Researcher: A leucine stands out on this site, near the start of a helix and just past a cysteine-rich loop. The target is a GTPase from Oxalobacteraceae: MTLTTLVSGARASTREAAIHAAIEADLAAQGSLQSTALILEGLSDGKFESTMPPGLDIKRIAPGCFCCIGNLTLRVTLNRILRKPPARLYISIADSTHLPQISAFLSSAPYDTLLELTPDLGCAA

The starting design is an 82-residue minibinder: DDEEEEDLDLYLTFIKKNKDDILEVIDEEDDPEILIEMEEQLEKIKNKILKNKKLSSKQRYYIQDLFDKFLRRIRKKLEELA

Here is the predicted structure of the unmutated complex.
């Protein structure tokens, strides 16, 4: 089972800062970093990846791909990640109005037996 | 303008980097309703990318050819499942 957290907010930098804080909190609580993957909607600014602990599996998805392509992009990315299931997964989503649809998708077969959704991280606007 | 161009570049980059994985997802999918949805969404993505007026004729042809490969694979899979 992969613990999965959806992170939403209008600005990519804010969502990515929330993910960084969550990873640091997990590291502090557990004393070590479990295998962790990130699916990030939006363009890289180059700084986020350099500030993260080494060994993270980071995937970027084009803006707007979560709602417009029948989840094909998310499915491709999830399937690649789940070939070697991480203990933790964060999914960064620009538009919070998509959260119910994405949550329902991740709670449906086949992902319902692979992923366990945790409470969402909402970022201040 | 700049944001739209960056979005289109990311779409194209994703498609180029993941073409084999996209074909694998299509090949592994056995639900015809999902395959029809994939077909519809791939056409939408193709059309969105082709709206970029800065694309050369060579790039347009490559993009059309690549998406036709995905669409033909989906249609073949739908025939096999019928």
């Amino acid at each position: 089972m992969t613990l999965t957290t959806l992170v939403s907010g209008a600005r990519a930098s804010t969502r990515e800062a929330a993910i960084h804080a969550a990873i640091e909190a997990d590291l502090a609580a557990q004393g070590s970093l479990q295998s962790t993957a990130l699916i990030l909607e939006g363009l890289s600014d180059g700084k986020f990846e350099s500030t993260m602990p080494p060994g993270l599996d980071i995937k970027r998805i084009a803006p707007g791909c979560f709602c417009c392509i029948g989840n094909l992009t998310l499915r491709v990315t999830l399937n690649r990640i789940l070939r070697k299931p991480p203990a933790r997964l964060y999914i960064s989503i620009a538009d919070s109005t998509h959260l119910p649809q994405i949550s329902a998708f991740l709670s449906s077969a086949p992902y319902d037996t692979l992923l366990e959704l945790t409470p969402d991280l909402g970022c201040a606007a | 303008d700049d944001e739209e161009e960056e979005d289109l570049d990311l779409y194209l980059t994703f498609i180029k980097k993941n073409k084999d994985d996209i074909l694998e997802v299509i090949d592994e999918e056995d639900d015809p309703e999902i395959l029809i949805e994939m077909e519809e969404q791939l056409e939408k993505i193709k059309n969105k990318i082709l709206k970029n007026k800065k694309l050369s004729s060579k790039q347009r042809y490559y993009i059309q050819d690549l998406f036709d490969k995905f669409l033909r694979r989906i249609r073949k899979k739908l025939e096999e499942l019928a």

How do they meet?

Modeller: All the structures and binding effects here are computed predictions, with no laboratory measurement behind them. That leucine is target L72, touched by binder V25, M38 and L42. The binder's first helix runs from target L43 and the A62 to C65 loop, past T73 and V76, to R80 and R83. Its second helix meets target C68 and I69. Each variant is compared with the baseline, the best design so far.

Researcher: What does K17E do to the binder?

Modeller: Predicted binding is stronger, and this becomes the baseline. Binder K17 has no steady contact, while the glutamate just grazes target R80. Replacing a positive charge with a negative one near an arginine plausibly helps, though no salt bridge appears.

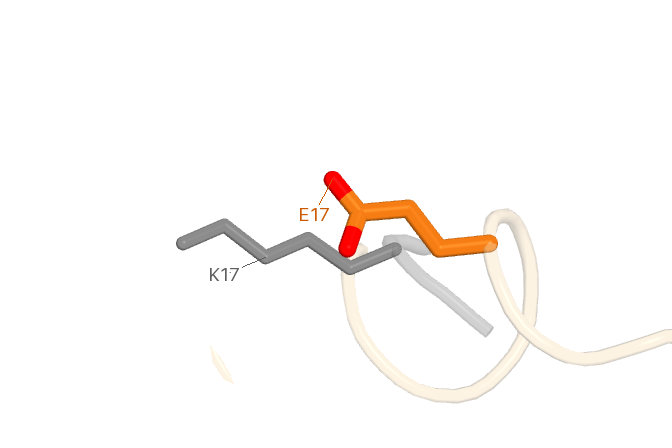
Binder replacement K17E, with no target residue near enough to draw; close-ups show old side chains gray, new ones orange and target residues blue. The close-ups each come from a single predicted structure, whose polar contacts are dashed; the text counts only contacts that most of the models share.

Researcher: How about I22L+E28Q+L42N?

Modeller: It is a poorer predicted binder, so the baseline stays. Binder I22 lightly touches target L72 and V76, while binder E28 and L42 have no steady contact in this baseline. The variant cannot be placed reliably. A polar asparagine might disturb the hydrophobic packing around binder position 42, but the replacements can't be separated.

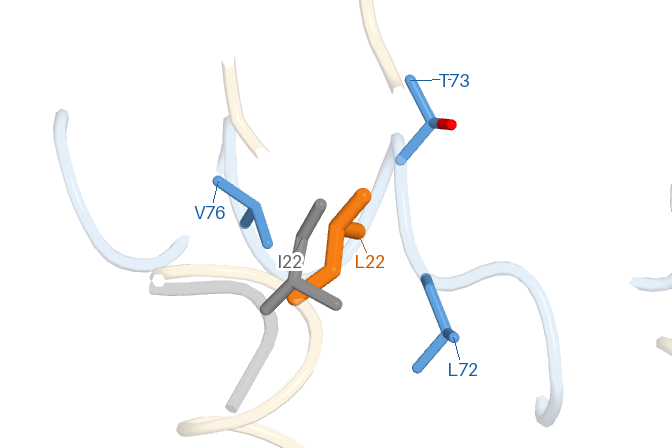
Binder I22L beside target L72, T73 and V76.

Researcher: And Y11V+N18Q?

Modeller: Predicted binding is far weaker, and the pair is dropped. In the baseline, binder Y11 lies against target A62 and C65 and hydrogen-bonds to the P63 backbone. Binder N18 touches target V76 and hydrogen-bonds to R80. The variant has no dependable pose. Valine lacks tyrosine's reach and hydroxyl, and glutamine moves the amide outward, so either could be responsible.

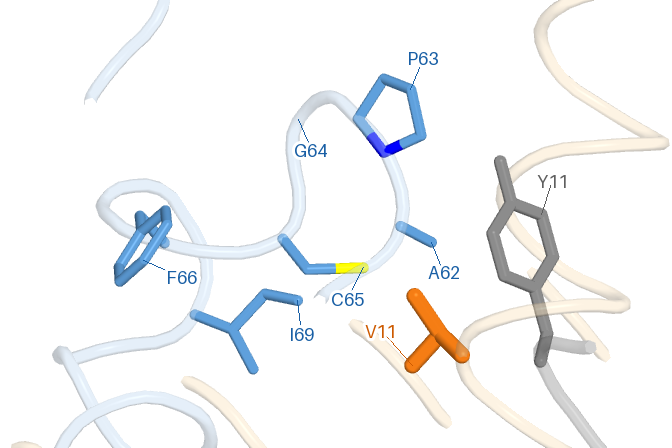
Binder Y11V at the target loop containing A62, P63 and C65.

Researcher: What happens with E17D+E24N?

Modeller: Predicted binding is about the same, and neither is kept. Aspartate retains the charge at binder position 17 and still skims target R80. Asparagine gives up the salt bridge between binder E24 and target R83, which suggests that this bridge is dispensable.

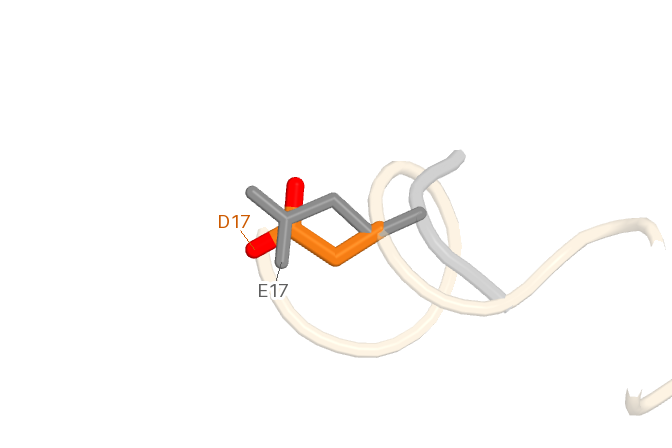
Binder E17D, with no target residue close enough to show.

Researcher: What about E3Y+E37S?

Modeller: This is a better predicted binder, and both go into the baseline. Neither glutamate has a steady target contact, nor does the new tyrosine. Binder S37, however, rests on target I69 and hydrogen-bonds to the G70 backbone, and binder M38 now reaches G70 too. A small polar side chain may let the helix settle against this loop, though serine's share isn't isolated.

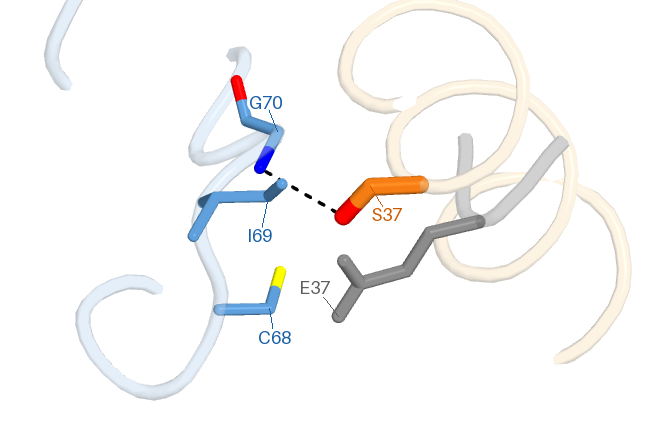
Binder E37S next to target C68, I69 and G70.

Researcher: How does Y11L+F14H fare?

Modeller: It is a much poorer predicted binder and is set aside. Binder Y11 covers target A62 and C65, and F14 covers T73 and V76; with the replacements, no reliable arrangement emerges. Leucine removes a ring, and histidine puts a smaller, more polar one against the target's valine. Either could undermine the fit.

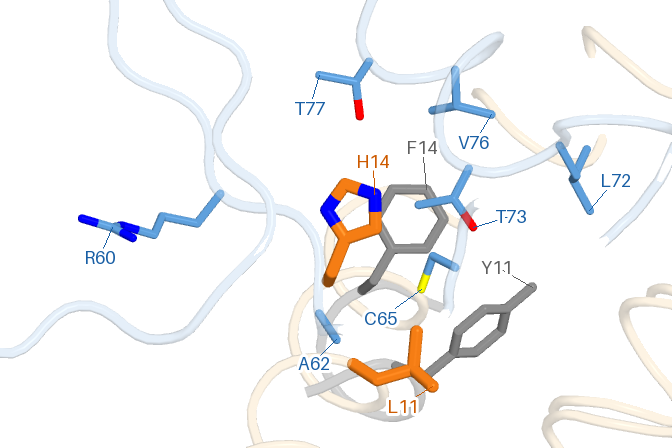
Binder Y11L and F14H with target residues including A62, C65, T73 and V76.

Researcher: What comes of E33A+L42I?

Modeller: Predicted binding weakens, so the baseline holds. Alanine loses the faint touch of binder E33 on target I69. Binder position 42 contacts target L72 as either leucine or isoleucine, so the contacts offer little explanation.

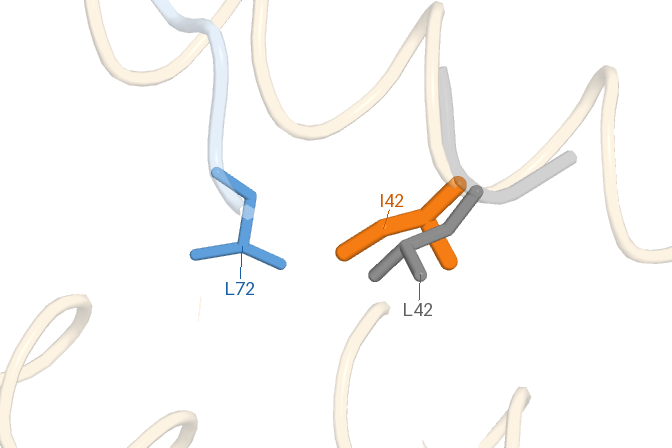
Binder L42I facing target L72.

Researcher: And L42I alone?

Modeller: That too is a poorer predicted binder and isn't kept, so this replacement is enough to cause a loss. The contact with target L72 persists. Isoleucine branches next to the backbone, which may suit the helix or its local packing less well than leucine does.

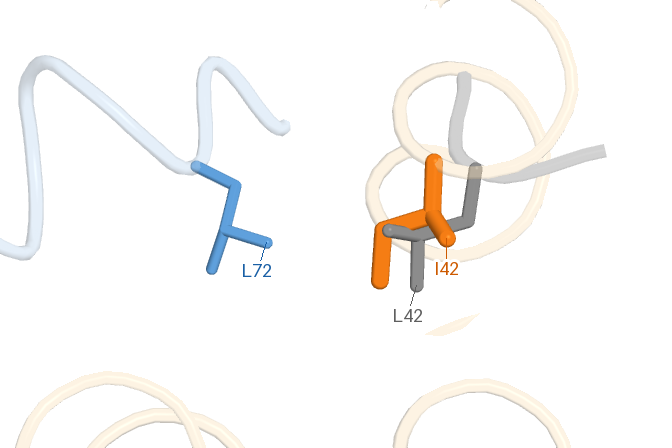
The single binder replacement L42I beside target L72.

Researcher: What does E33V+M38Y give?

Modeller: Stronger predicted binding, and the pair joins the baseline. Binder Y38 keeps methionine's packing on target G70 and L72 and adds a hydrogen bond to R75, while V33 has no steady contact. Nearby, binder I22 shifts from target L72 to V76. The binder's E17 backbone gains a hydrogen bond to target R80, and Q41 gains one to the I69 backbone, while S37 loses its bond to G70. The ring's broad face is a likely contributor, but it isn't tested alone.

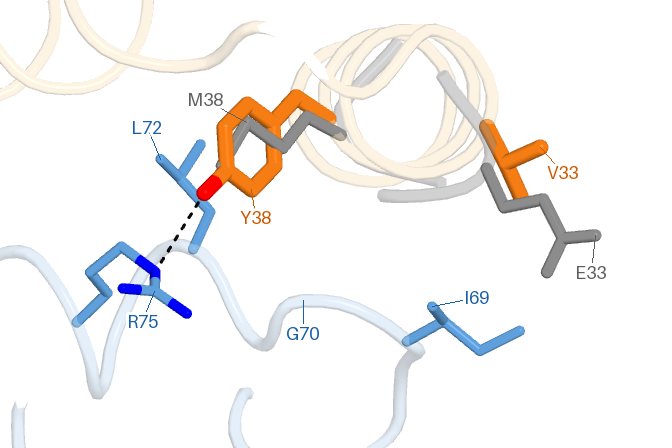
Binder M38Y and E33V with target I69, G70, L72 and R75.

Researcher: How about Y3W+L10R?

Modeller: Predicted binding is weaker, and both are discarded. Binder W3 goes where Y3 has no contact, onto target A62 and C65, and bonds to the P63 backbone. Binder Y11 loses that same bond and turns to target T73. Binder R10 keeps leucine's contact with target L43 but loses A62, and bonds to target R80 and R83 also go. Tryptophan may be competing with Y11, or arginine may suit this nonpolar patch badly.

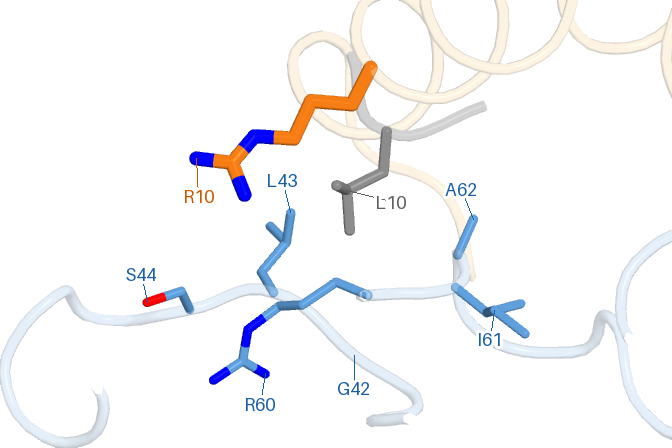
Binder L10R among target residues including L43, R60 and A62.

Researcher: And L10V+L42F?

Modeller: It makes a poorer predicted binder, leaving the baseline as it is. Binder L10 spans target L43 and A62, whereas valine hardly reaches A62. Binder F42 still meets target L72, but binder Y11 and Q41 lose their bonds to the P63 and L72 backbones. New contacts with target G70 and R75 don't compensate. Valine may be too short, phenylalanine too bulky, or both.

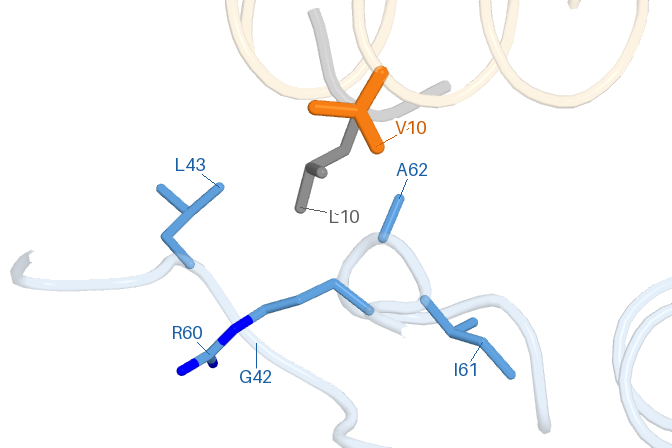
Binder L10V near target L43, I61 and A62.

Researcher: What is the effect of Y3F+E24Q+Y38F?

Modeller: Predicted binding is essentially unchanged, so nothing carries forward. Binder position 3 stays out of contact, and Q24 loses the salt bridge to target R83. Binder F38 still covers target G70 and L72, and lies against R75 instead of hydrogen-bonding to it, while binder E29 forms a salt bridge with that arginine. The ring at 38 seems to matter more than its hydroxyl.

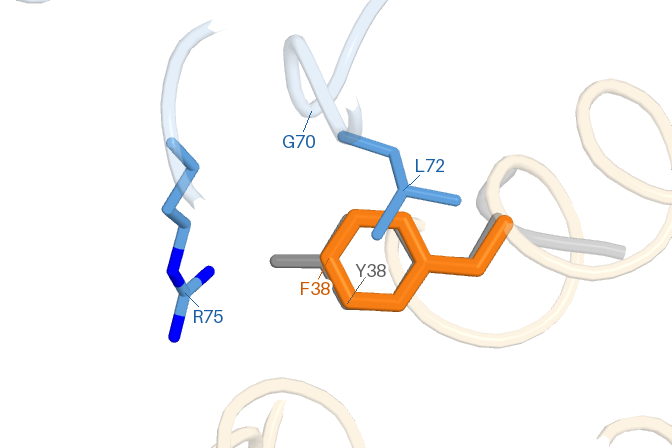
Binder Y38F against target G70, L72 and R75.

Researcher: What about Y11V+Y38L?

Modeller: Predicted binding is much weaker, and the variant is dropped. Binder V11 only brushes target A62 and C65, with no bond to P63. Binder L38 only brushes target I69 and L72, with no bond to R75. The binder shifts, and its I22 and V25 leave target V76. The smaller side chains apparently fail to fill the space the rings occupy, though their separate costs are unknown.

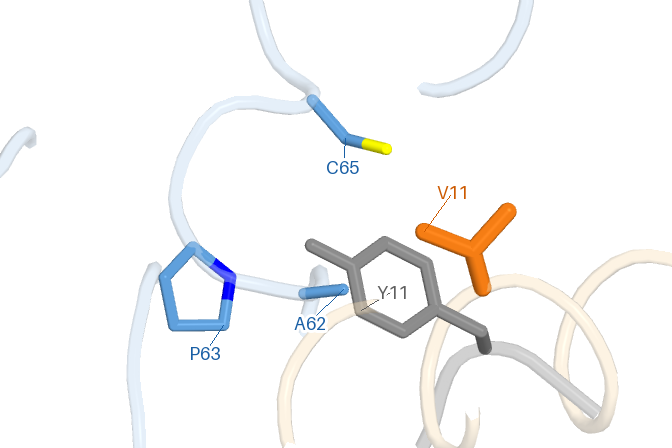
Binder Y11V opposite target A62, P63 and C65.

Researcher: How does L10V+N18Y+L42K do?

Modeller: It is a far poorer predicted binder and isn't adopted. The original binder residues contact target L43 and A62, V76 and R80, and L72, respectively, while the variant has no trustworthy pose. Shortening L10, enlarging N18 and putting a charge beside the target's leucine could each do harm.

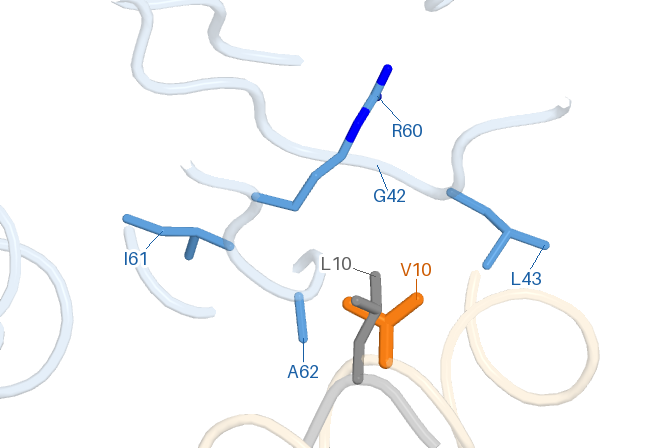
Binder L10V with target G42, L43, R60, I61 and A62.

Researcher: And L10F+V25Y+I34M?

Modeller: Predicted binding comes out far weaker, so the baseline remains. Binder F10 trades target L43 for I61 while keeping A62. Binder Y25 keeps target V76 and hydrogen-bonds to N79, but gives up valine's contacts with L72 and R75. Binder M34 sits more firmly on target G70, yet binder Y38 loses G70, I22 loses V76 and E24 loses R83. The larger residues may be prying apart an already close fit.

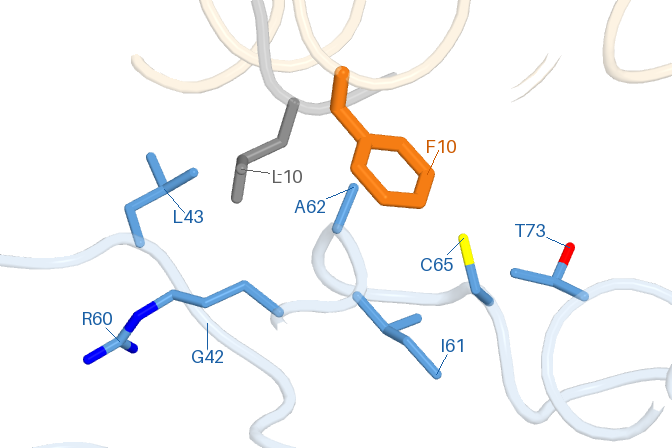
Binder L10F near target residues including L43, I61 and A62.

Researcher: What happens with E6Y+D7W+Q41V?

Modeller: The result is a poorer predicted binder, and it is left behind. Binder Y6 touches target L43 as glutamate does. Binder W7 extends aspartate's contacts with target L43 and P63 to G42 and A62, but binder L10 loses L43. Binder V41 keeps target C68 but cannot make glutamine's hydrogen bonds to the I69 and L72 backbones. Those losses may outweigh the added aromatic packing.

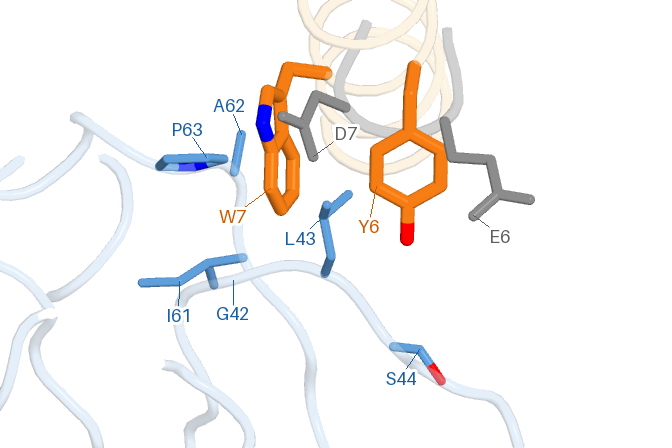
Binder D7W and E6Y around target G42, L43, A62 and P63.

Researcher: What about D7V+V33A+E40M?

Modeller: Predicted binding is stronger, and all three enter the baseline. Binder V7 touches target L43 and P63 just as aspartate does, while binder positions 33 and 40 have no steady contact before or after. The contacts alone don't explain the gain. A small hydrophobic side chain may suit that leucine and proline better than a charge, though the others could contribute.

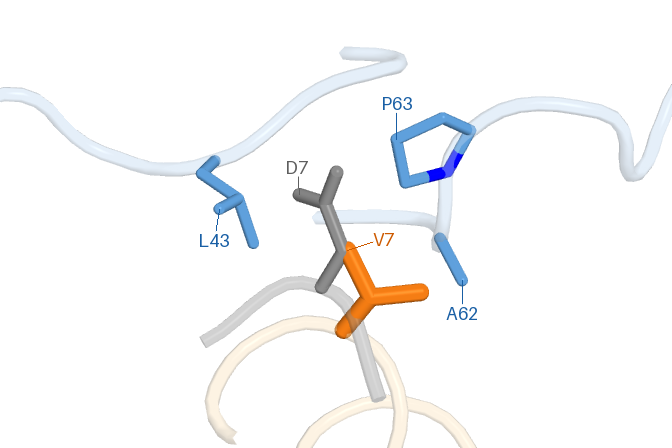
Binder D7V beside target L43, A62 and P63.

Researcher: What does E6R do?

Modeller: Predicted binding stays about level, so it isn't kept. Binder R6 retains glutamate's contact with target L43 and adds a hydrogen bond to the S44 backbone, while binder F14 picks up target I61. Either charge seems tolerable here, perhaps because both side chains can lay their carbon stems against the leucine.

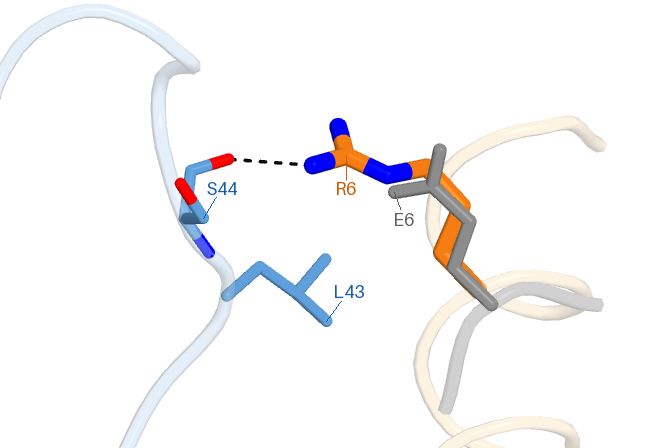
Binder E6R next to target L43 and S44.

Researcher: And E6R+I34V?

Modeller: It is neither a better nor a poorer predicted binder, and the baseline stands. Binder R6 again meets target L43 and the S44 backbone. Valine loses the light touch of binder I34 on target G70, which appears to count for little.

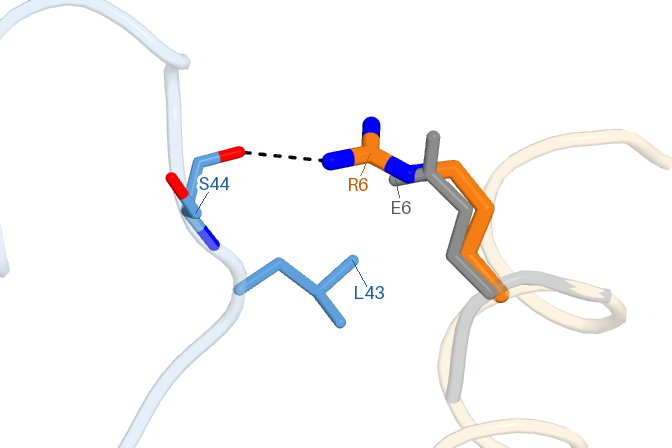
Binder E6R, from the paired variant, with target L43 and S44.

Researcher: Which design is best overall?

Modeller: The one carrying E3Y+D7V+K17E+E33A+E37S+M38Y+E40M relative to the start. It is a far better predicted binder, with a confidently modelled interface, where binder Y3 now also touches target L43. Its sequence is: DDYEEEVLDLYLTFIKENKDDILEVIDEEDDPAILISYEMQLEKIKNKILKNKKLSSKQRYYIQDLFDKFLRRIRKKLEELA

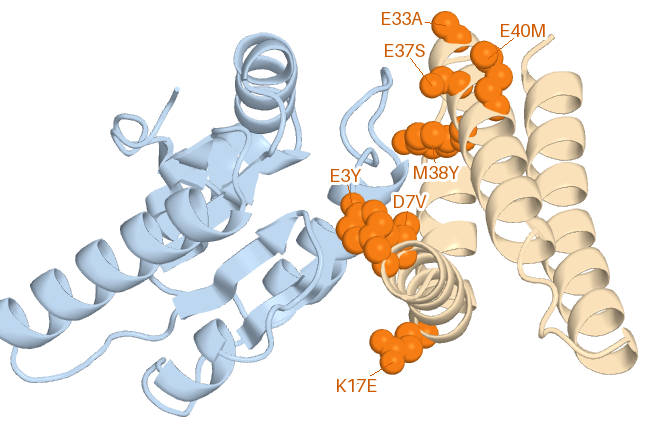
The final complex, with the target pale blue, the binder pale orange and side chains that differ from the start as orange spheres.

Researcher: So what does this target want from a binder?

Modeller: The predictions favor closely fitted hydrophobic side chains with polar groups at their edges, though most evidence comes from combined replacements. At the target's L43 and A62 to C65 patch, they favor a small nonpolar residue at binder position 7, leucine at 10, and tyrosine at 11 reaching the P63 backbone. Along the target helix, they retain binder F14 over T73 and V76, with compact I22 and V25 against V76.

Around target L72, they favor an aromatic ring at binder position 38 and leucine at 42, with S37 and Q41 hydrogen-bonding to the target backbone. Toward target R80 and R83, they favor an acid at binder position 17 and retain N18 and D21. Binder positions 6 and 24 look more forgiving.

The changes to avoid, going by the predictions, are isoleucine at binder position 42 and combinations that remove the ring at 11, resize or charge L10, enlarge N18 or V25, or strip Q41 of its amide. Extra bulk that displaces existing contacts tends to accompany weaker predicted binding.